A design review of a minibinder against Halanaerobiaceae mutarotase

One aspartate stands out on the chosen face of this target. It is the only acidic residue in a patch otherwise made of histidines, leucines, prolines, tyrosines, serines, an alanine and a lysine, so a binder must answer a negative charge there as well as cover greasy and polar ground. The target is mutarotase from Halanaerobiaceae, and the sequence shown may be one domain of it. The binder is a 78-residue minibinder. Every structure and outcome below was computed, not measured, and real binding may differ.

Target sequence: MNNIQMIYNSLWKKSSTNFRNNIVELDNNLNRKSKDKRRGISLIGRLDSEIIRKIIDFLGHCQLLEPDQYYYQAEDIHLTILSIISCYEGFTLNNFPREAYGKIIAKSIDEQAEQGPIKISFQGITASPSCIMVQGFPQSNRLKLLRECLRDNFKSSSLENSIDQRYKLETAHSTVIRFKKPLASNKPFLDHLKSYREYDFGDCQLKKLDLVYNDWYMSSAKLSQIKTFQLE

Starting binder sequence: MREIGKGVYISPSPPNKYVAFLFIFTKDKKLLKKLEKALKEYSSDIYLALKPKRAYLVAQMEAEKLEEAEKVVEKIAS

Backbone model:
Amino acid sequence: MNNIQMIYNSLWKKSSTNFRNNIVELDNNLNRKSKDKRRGISLIGRLDSEIIRKIIDFLGHCQLLEPDQYYYQAEDIHLTILSIISCYEGFTLNNFPREAYGKIIAKSIDEQAEQGPIKISFQGITASPSCIMVQGFPQSNRLKLLRECLRDNFKSSSLENSIDQRYKLETAHSTVIRFKKPLASNKPFLDHLKSYREYDFGDCQLKKLDLVYNDWYMSSAKLSQIKTFQLE
Amino acid sequence: MREIGKGVYISPSPPNKYVAFLFIFTKDKKLLKKLEKALKEYSSDIYLALKPKRAYLVAQMEAEKLEEAEKVVEKIAS
């Protein structure tokens, strides 16, 4: 069992116990999402359309049982490569040095021994106390090494970043549900989630990465693209 | 989530190779009780909700039984 699978299993064990006892961590900001002014900078990848369709079908079944929770829209579903500036109120793109950030990201990509698309297998779902996630499994060390290089290059720069200050991202997950209310149908919801623990959503090739100015939920309506990096 | 009778909606979930779920939504609470009875022999578990705003049946079963269970529901509901 690899390190990423152990992380996903640990999250699931804790969260499934909570769900069985009808305990979830609520995201109160979702009740006033239009007033959420937190903004940050992230490097992200988008999943292939076939994988997105399978995720949306899974979410549709979840929504039938739990209609009052928050379900990510197809266009909002993403994989975070690195959160460079964690979202906070007051951050804006005024005088944001786009070229400097772009140079560091391009350099970090170019320094990698492995080139081409980042390959990730999406198999199953897991949960934290606050969300439901699709489990990504990188097919090589390419993502891990890219993240290490990005961390080193940003931390040695003079550029604003808050990399790893909240936590160190080691997984390749995609968040798909957040909780707005206690579970209305916890037992069938949990049993249905259990049946997806090993469901094959498919293999993804990230052919590009996007540097974005984003809200907490990566909402497409609030997202501004800064620069795209092709992975040949 | 296809309609199989007036106001009756069915959705099979894609299972792992061992377990499947069949979701049924309708305002017809008498139909849900009839379906619960008919699905009992196919199911390891059944969840029935007859709430004023929300009525549904969710049947958990061995994956191999899903196709026959769907046919039984379609016969009864159509």
């Amino acid at each position: 069992m690899n390190n990423i699978q152990m992380i996903y299993n640990s999250l699931w064990k804790k969260s499934s116990t909570n769900f069985r006892n009808n305990i979830v961590e609520l995201d109160n900001n979702l009740n006033r999402k239009s007033k959420d002014k937190r903004r940050g900078i992230s490097l992200i990848g988008r999943l292939d359309s076939e994988i997105i369709r399978k995720i949306i079908d899974f979410l549709g079944h979840c929504q039938l049982l739990e209609p009052d929770q928050y379900y990510y829209q197809a266009e909002d579903i993403h994989l975070t490569i690195l959160s460079i500036i964690s979202c906070y109120e007051g951050f804006t793109l005024n005088n944001f040095p786009r070229e400097a950030y772009g140079k560091i990201i391009a350099k970090s990509i170019d320094e990698q021994a492995e080139q081409g698309p980042i390959k990730i297998s999406f198999q199953g779902i897991t949960a934290s106390p606050s969300c439901i996630m699709v489990q990504g499994f990188p097919q090589s060390n390419r993502l891990k090494l890219l993240r290490e290089c990005l961390r080193d290059n940003f931390k040695s720069s003079s550029l604003e970043n808050s990399i790893d200050q909240r936590y160190k991202l080691e997984t390749a997950h995609s968040t798909v549900i957040r909780f707005k209310k206690p579970l209305a149908s916890n037992k069938p919801f949990l049993d249905h989630l259990k049946s997806y623990r090993e469901y094959d959503f498919g293999d993804c090739q990230l052919k590009k990465l996007d540097l974005v100015y984003n809200d907490w939920y990566m909402s497409s309506a609030k997202l501004s693209q800064i620069k795209t990096f092709q992975l040949e | 989530m296809r309609e199989i009778g007036k106001g009756v909606y069915i959705s099979p979930s894609p299972p792992n190779k061992y377990v499947a779920f069949l979701f049924i939504f309708t305002k017809d609470k008498k139909l849900l009780k009839k379906l619960e009875k008919a699905l009992k022999e196919y199911s390891s578990d059944i969840y029935l909700a007859l709430k004023p705003k929300r009525a549904y049946l969710v049947a958990q079963m061995e994956a191999e039984k899903l196709e026959e269970a769907e046919k039984v529901v379609e016969k009864i509901a159509s």

The aspartate is D191, on a target helix with K187, P188, H192, S195 and Y196. A second helix supplies H61, L64 and L65. In the starting model, the binder laid strand residues across both: S11 hydrogen-bonded to H61, F23 covered H61, L65 and H192, F25 sat against L64, and Y47 and F21 met D191. From the binder's loop, the R54 side chain hydrogen-bonded to the backbone of L64 and L65. D45 placed a second negative charge close to D191. Each round below tested substitutions on the template, meaning the best design up to that point.

Round 1 tested S11T+F21N+Y47V+Q60H. S11, on strand 2, hydrogen-bonded to the target's H61. F21, on strand 3, lay against D191, H192 and S195. Y47, on strand 4, covered K187 and P188 and hydrogen-bonded to D191, while Q60, on strand 5, only grazed D191. For this variant, binding to the target probably deteriorated, and the starting design stayed the template. The model could not place the variant reliably, so no new contacts can be read. Losing two aromatic rings at once may have weakened the interface, but the four changes cannot be separated.

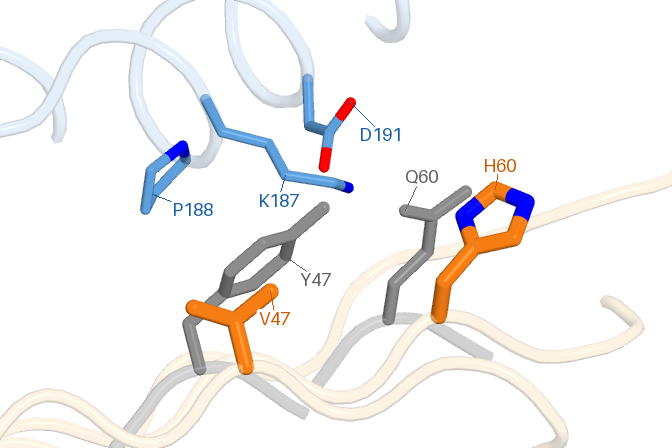
Close-up of Y47V and Q60H in the binder near target residues K187, P188 and D191, with the old side chains gray, the new ones orange and the target's residues blue. These views use one predicted model apiece and draw its polar contacts as dashes; the text follows the consensus of the predictions, so the two can differ.

Round 2 tested S11A+P14E+L35I+E36K on the same template. S11 again brought its hydrogen bond to H61. P14, in a loop, made light contact with H61, Y196 and Y199, and L35 and E36, on helix 1, had no lasting contact with the target. With these four introduced, the predicted affinity of the binder for the target fell, so the template was unchanged. The variant's pose was uncertain. Alanine cannot replace the serine's hydroxyl, which may have mattered, though the group does not show which change did the harm.

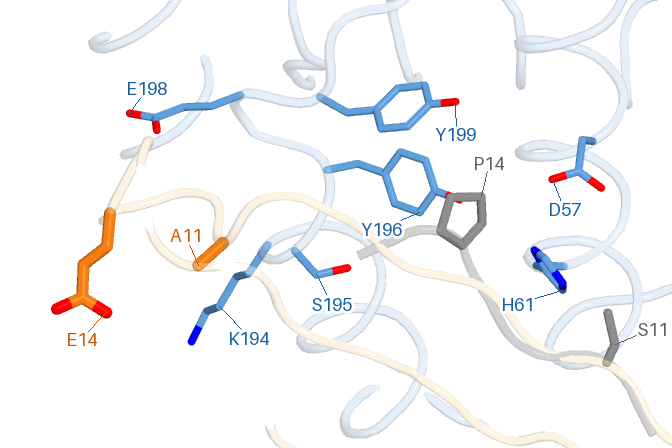
Close-up of P14E and S11A, laid onto the earlier design's pose, near target residues H61, S195, Y196 and Y199.

Round 3 tested P14F alone, exchanging the loop proline beside H61, Y196 and Y199 for a large aromatic residue. With the binder carrying P14F, its engagement with the target was likely impaired, and the template stayed as it was. No dependable arrangement came out of the model, so the contacts do not explain the result. One possibility is that the bulkier ring did not fit this version of the binder.

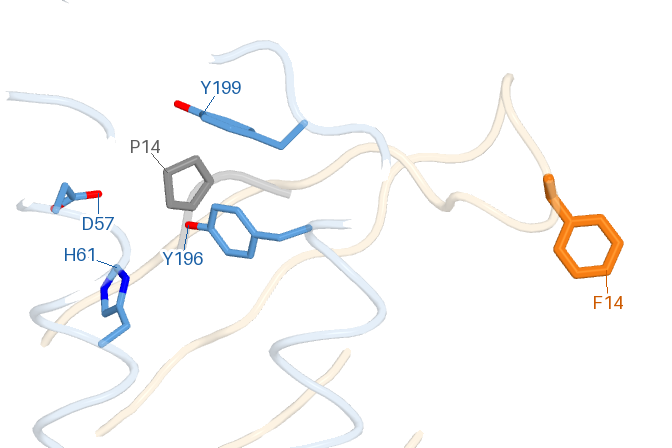
Close-up of P14F, laid onto the earlier design's pose, near target residues H61, Y196 and Y199.

Round 4 tested N16K. N16 sat in the same loop and lightly touched the target's S195. N16K in the binder, when compared with the template, was predicted to produce looser binding, and it was not carried forward. The new lysine could not be placed with confidence. It is longer than asparagine and adds a positive charge near the target's K194 and R197, and either feature may have suited the spot poorly.

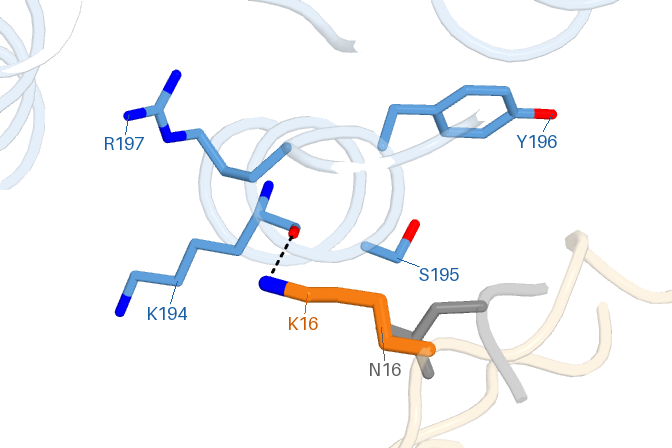
Close-up of N16K near target residues K194, S195, Y196 and R197.

Round 5 tested S11A by itself, removing the hydroxyl from the strand residue that hydrogen-bonded to H61. For the S11A variant, binding to the target probably deteriorated, and the template held. The model again gave no trustworthy pose. With no other change present, the likeliest reading is that the small polar serine was useful here, since alanine has no side-chain group to hydrogen-bond with H61.

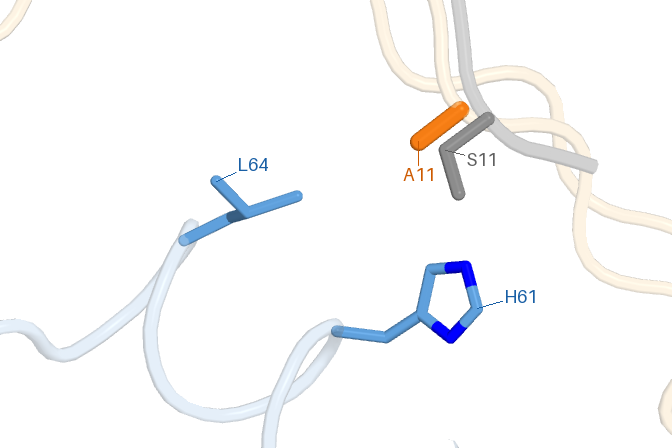
Close-up of S11A near target residues H61 and L64.

Round 6 tested F21R, replacing the strand 3 phenylalanine that lay against D191, H192 and S195. With F21R introduced, the predicted affinity of the binder for the target held steady, about level with the template, which was kept. R21 still met D191 but no longer reached H192 or S195, and Y47 lost its hydrogen bond to D191. Arginine's positive charge beside the aspartate may have made up for the lost aromatic contact.

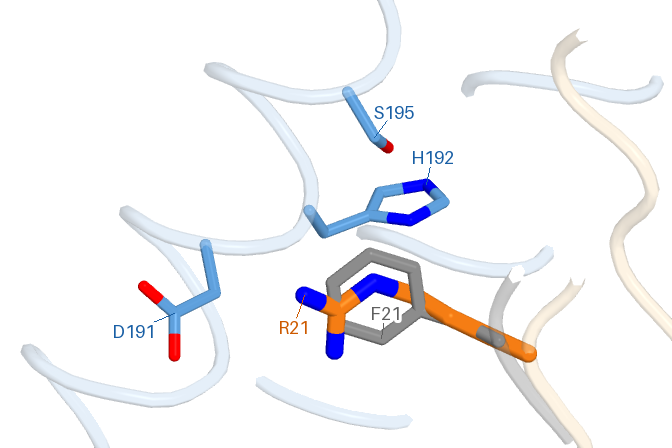
Close-up of F21R near target residues D191, H192 and S195.

Round 7 tested S11N+N16T+F21M+V58I. S11 had its hydrogen bond to H61, N16 its light touch on S195, and F21 its contacts with D191, H192 and S195. V58, on strand 5, brushed L65. With all four in the binder, its engagement with the target was likely impaired, and the starting design remained the template. The interface was not modelled clearly enough to read. Methionine gives up the aromatic ring at position 21, which may have contributed, but nothing here isolates it.

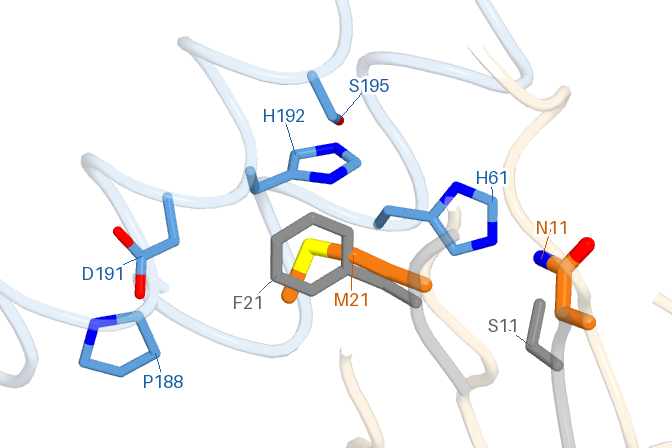
Close-up of F21M and S11N near target residues H61, P188, D191, H192 and S195.

Round 8 tested Y47L alone. Y47, on strand 4, covered K187 and P188 and hydrogen-bonded to D191. Y47L in the binder, when compared with the template, was predicted to produce looser binding, so it was dropped. The model offered no settled pose. Leucine keeps some greasy bulk but cannot hydrogen-bond to the aspartate, a plausible cause of the loss.

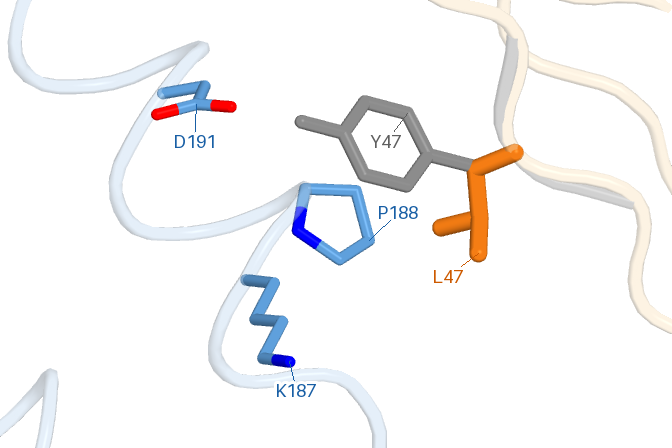
Close-up of Y47L, laid onto the earlier design's pose, near target residues K187, P188 and D191.

Round 9 tested F23Y+F25M+Y47L+K51L. F23 covered H61, L65 and H192 from strand 3, and F25, on the same strand, sat against L64. Y47 had the contacts just described, and K51, in a loop, lightly met A184. For this variant, binding to the target probably deteriorated, and the template was unchanged. No reliable contacts emerged. Y47L had already scored worse alone and may account for much of this, leaving the other three unjudged.

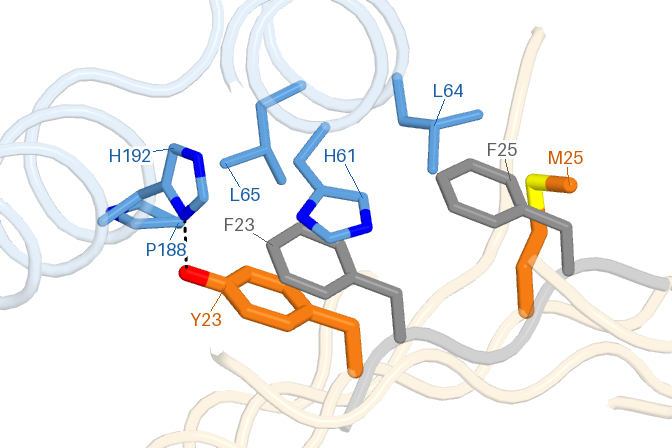
Close-up of F23Y and F25M near target residues H61, L64, L65, P188 and H192.

Round 10 tested P14E+F25D+Y56G+Q60M. P14 grazed H61, Y196 and Y199, F25 rested on L64, and Q60 skimmed D191. Y56, on strand 5, covered L65 and hydrogen-bonded to S185. With the four introduced, the predicted affinity of the binder for the target fell, and the starting design stayed in place. The pose was again unresolved. Putting a charged aspartate against greasy L64 looks unfavorable, but the effect cannot be pinned on one substitution.

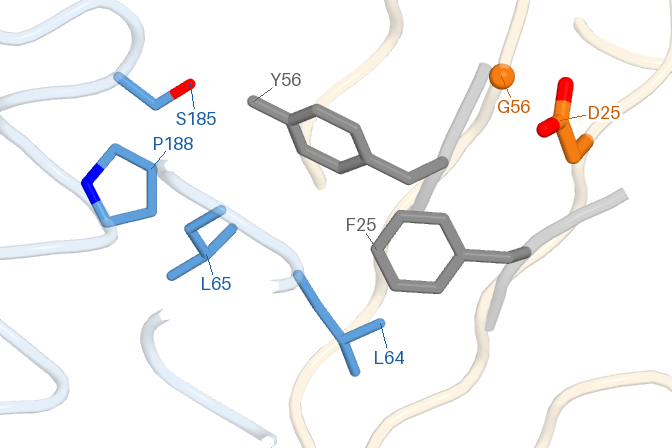
Close-up of Y56G and F25D, laid onto the earlier design's pose, near target residues L64, L65, S185 and P188.

Round 11 tested Q60K alone, at the strand 5 position whose glutamine only skimmed D191. With Q60K in the binder, its engagement with the target was likely enhanced by a large margin, and the variant became the new template. K60 lay against D191 and formed a salt bridge with it. S13 gained a hydrogen bond to H192, Y47 came into contact with D191, and Y56 with S185. The simplest inference is that a positive charge suited the aspartate where a neutral side chain had offered little.

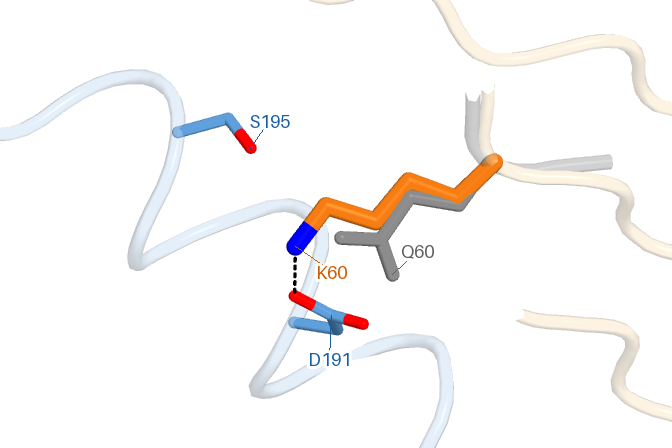
Close-up of Q60K near target residues D191 and S195.

Round 12 tested M1L+P12A+F21W+D45Q on the Q60K template. M1, in a loop, touched L64. P12, on strand 2, hydrogen-bonded to H61 through its backbone, F21 lay against D191, H192 and S195, and D45, on strand 4, set its negative charge near D191. This combination in the binder, when compared with the template, was predicted to produce tighter binding, a plain gain, and all four substitutions were carried forward. L1 and A12 kept the old contacts, W21 added a hydrogen bond to S195, and Q45 made no lasting contact. S13 gained contacts with H192 and Y196, while N16, V58 and K60 each lost one. Removing the like charge at position 45 may have helped, but the four changes were not separated.

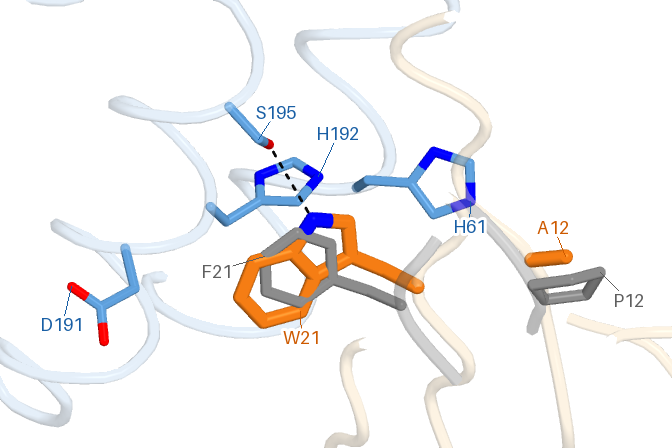
Close-up of F21W and P12A near target residues H61, D191, H192 and S195.

Round 13 tested N16Q on this newer template, lengthening the loop side chain near S195 by one carbon. For the N16Q variant, binding to the target probably deteriorated, and the template stayed. Q16 reached Y196 and Y199, and K60 showed a salt bridge with D191, yet S13 lost its contacts with H192 and Y196. The longer side chain may have disturbed its neighbors, as the gains alone would not predict a worse result.

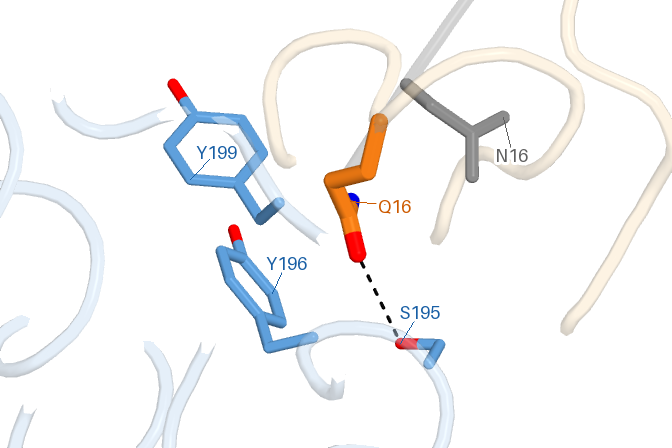
Close-up of N16Q near target residues S195, Y196 and Y199.

Round 14 tested L1D. L1, in the opening loop, rested on the target's L64. With L1D introduced, the predicted affinity of the binder for the target fell, so L1 was retained. D1 had no lasting contact with the target, S13 no longer lay against H192, and Y56 lost its contact with P188. A charged side chain is a poor partner for leucine, which probably explains the lost contact at L64.

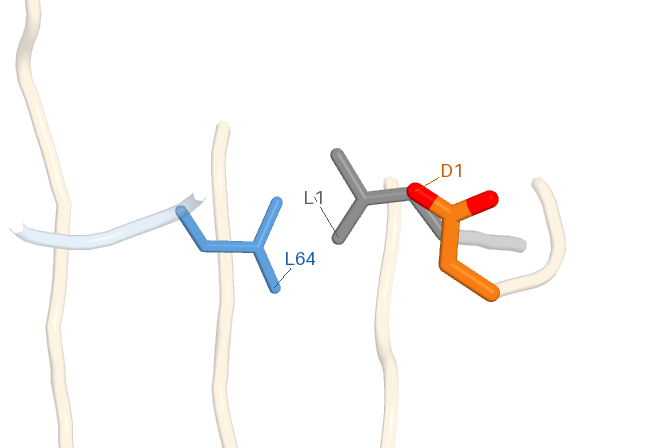
Close-up of L1D near target residue L64.

Round 15 tested S11M, swapping the serine that hydrogen-bonded to H61 for a longer, greasy residue. With S11M in the binder, its engagement with the target was likely impaired, and the template was kept. M11 covered H61 and L64, and S13 picked up a hydrogen bond to H61. Against that, A12 lost its backbone hydrogen bond to H61, F23 lost contact with the same histidine, and S13 with H192. The larger side chain may have crowded out better contacts.

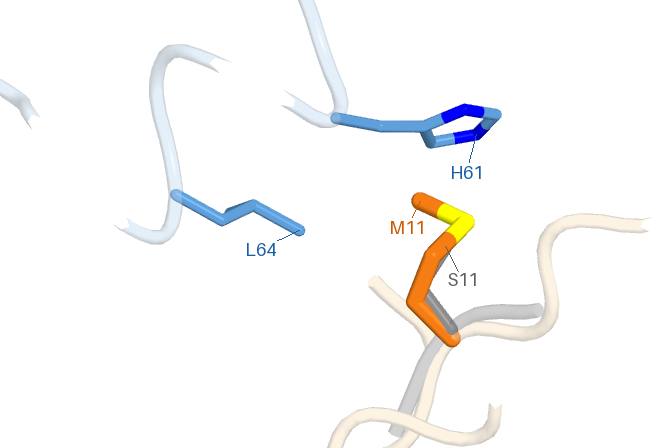
Close-up of S11M near target residues H61 and L64.

Round 16 tested W21F, returning position 21 to phenylalanine while leaving the rest of the template alone. W21 touched D191 and H192 and hydrogen-bonded to S195. W21F in the binder, when compared with the template, was predicted to produce equivalent binding, and the template kept its tryptophan. F21 lay against D191, H192 and S195, and K60 regained its contact and salt bridge with D191. Either aromatic ring seems to serve here, so the tryptophan probably does not explain the gain in round 12.

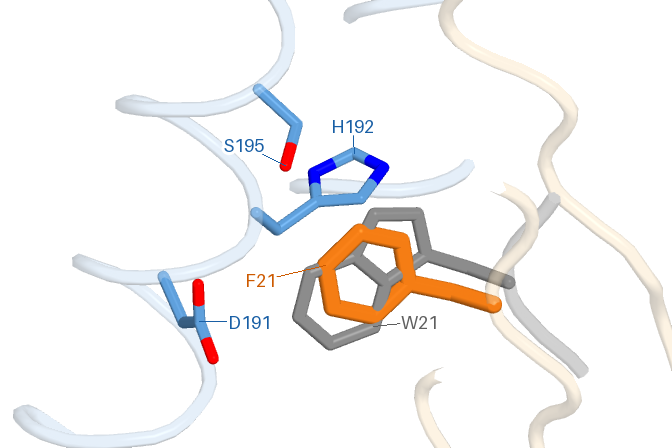
Close-up of W21F near target residues D191, H192 and S195.

Round 17 tested P14F again, now on the template carrying Q60K and the four round 12 substitutions. P14 made only light contact with Y196 and Y199. For the P14F variant, binding to the target probably improved, and by a large margin, so it became the template. F14 touched the same two tyrosines just as lightly, and S13 lost its packing against H192 and its hydrogen bond to Y196. The listed contacts do not explain the gain. The same substitution had ranked worse on the starting design, so its value appears to depend on the rest of the binder.

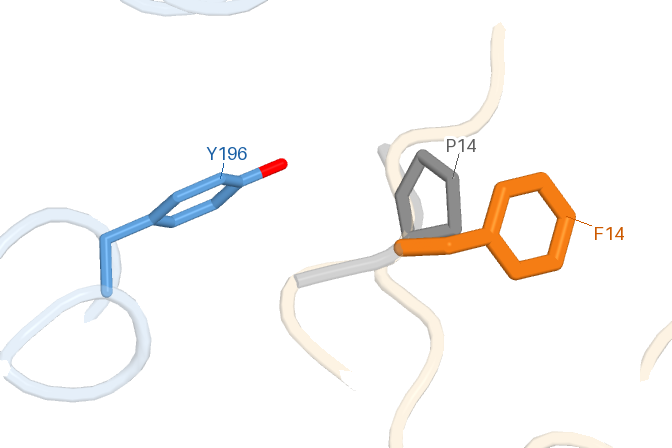
Close-up of P14F near target residue Y196.

That was the last round, and its P14F variant is the overall best. It differs from the start by M1L, P12A, P14F, F21W, D45Q and Q60K, and it is predicted to bind far better than the starting design.

Final binder sequence: LREIGKGVYISASFPNKYVAWLFIFTKDKKLLKKLEKALKEYSSQIYLALKPKRAYLVAKMEAEKLEEAEKVVEKIAS

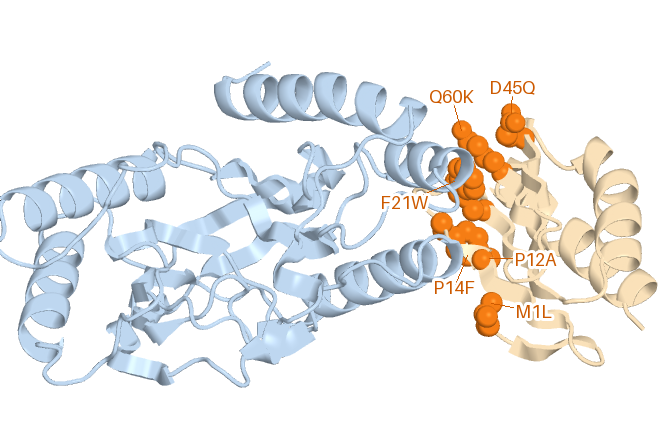
The whole final complex, with the target pale blue, the binder pale orange and the side chains that differ from the start shown as orange spheres.

Taken together, the predictions favor a binder that answers D191 with positive charge or a hydrogen bond and covers the histidines and leucines with aromatic and greasy side chains. At position 60 they favor lysine. Q60K alone brought a large gain, although its contact with D191 came and went between models and is absent from the final one. Position 47 wants tyrosine, which meets K187, P188 and D191; leucine alone ranked worse. Position 21 is more tolerant, since phenylalanine and tryptophan ranked level, as did phenylalanine and arginine on the starting design.

Position 11, facing H61, wants a small polar serine. Alanine and methionine each ranked worse alone, while threonine and asparagine failed only in groups. Position 1 needs a greasy residue against L64, not an acid. Position 16 is best left as asparagine, since lysine and glutamine both ranked worse alone. F23, F25 and Y56 cover H61, L64, L65 and H192 between them and are worth keeping, though they were changed only in groups. So were P12A and D45Q, which makes avoiding a negative charge at position 45 a sensible guess, not a tested rule. Phenylalanine at position 14 is favored only in the later background, a reminder to retry a rejected substitution once its surroundings have changed.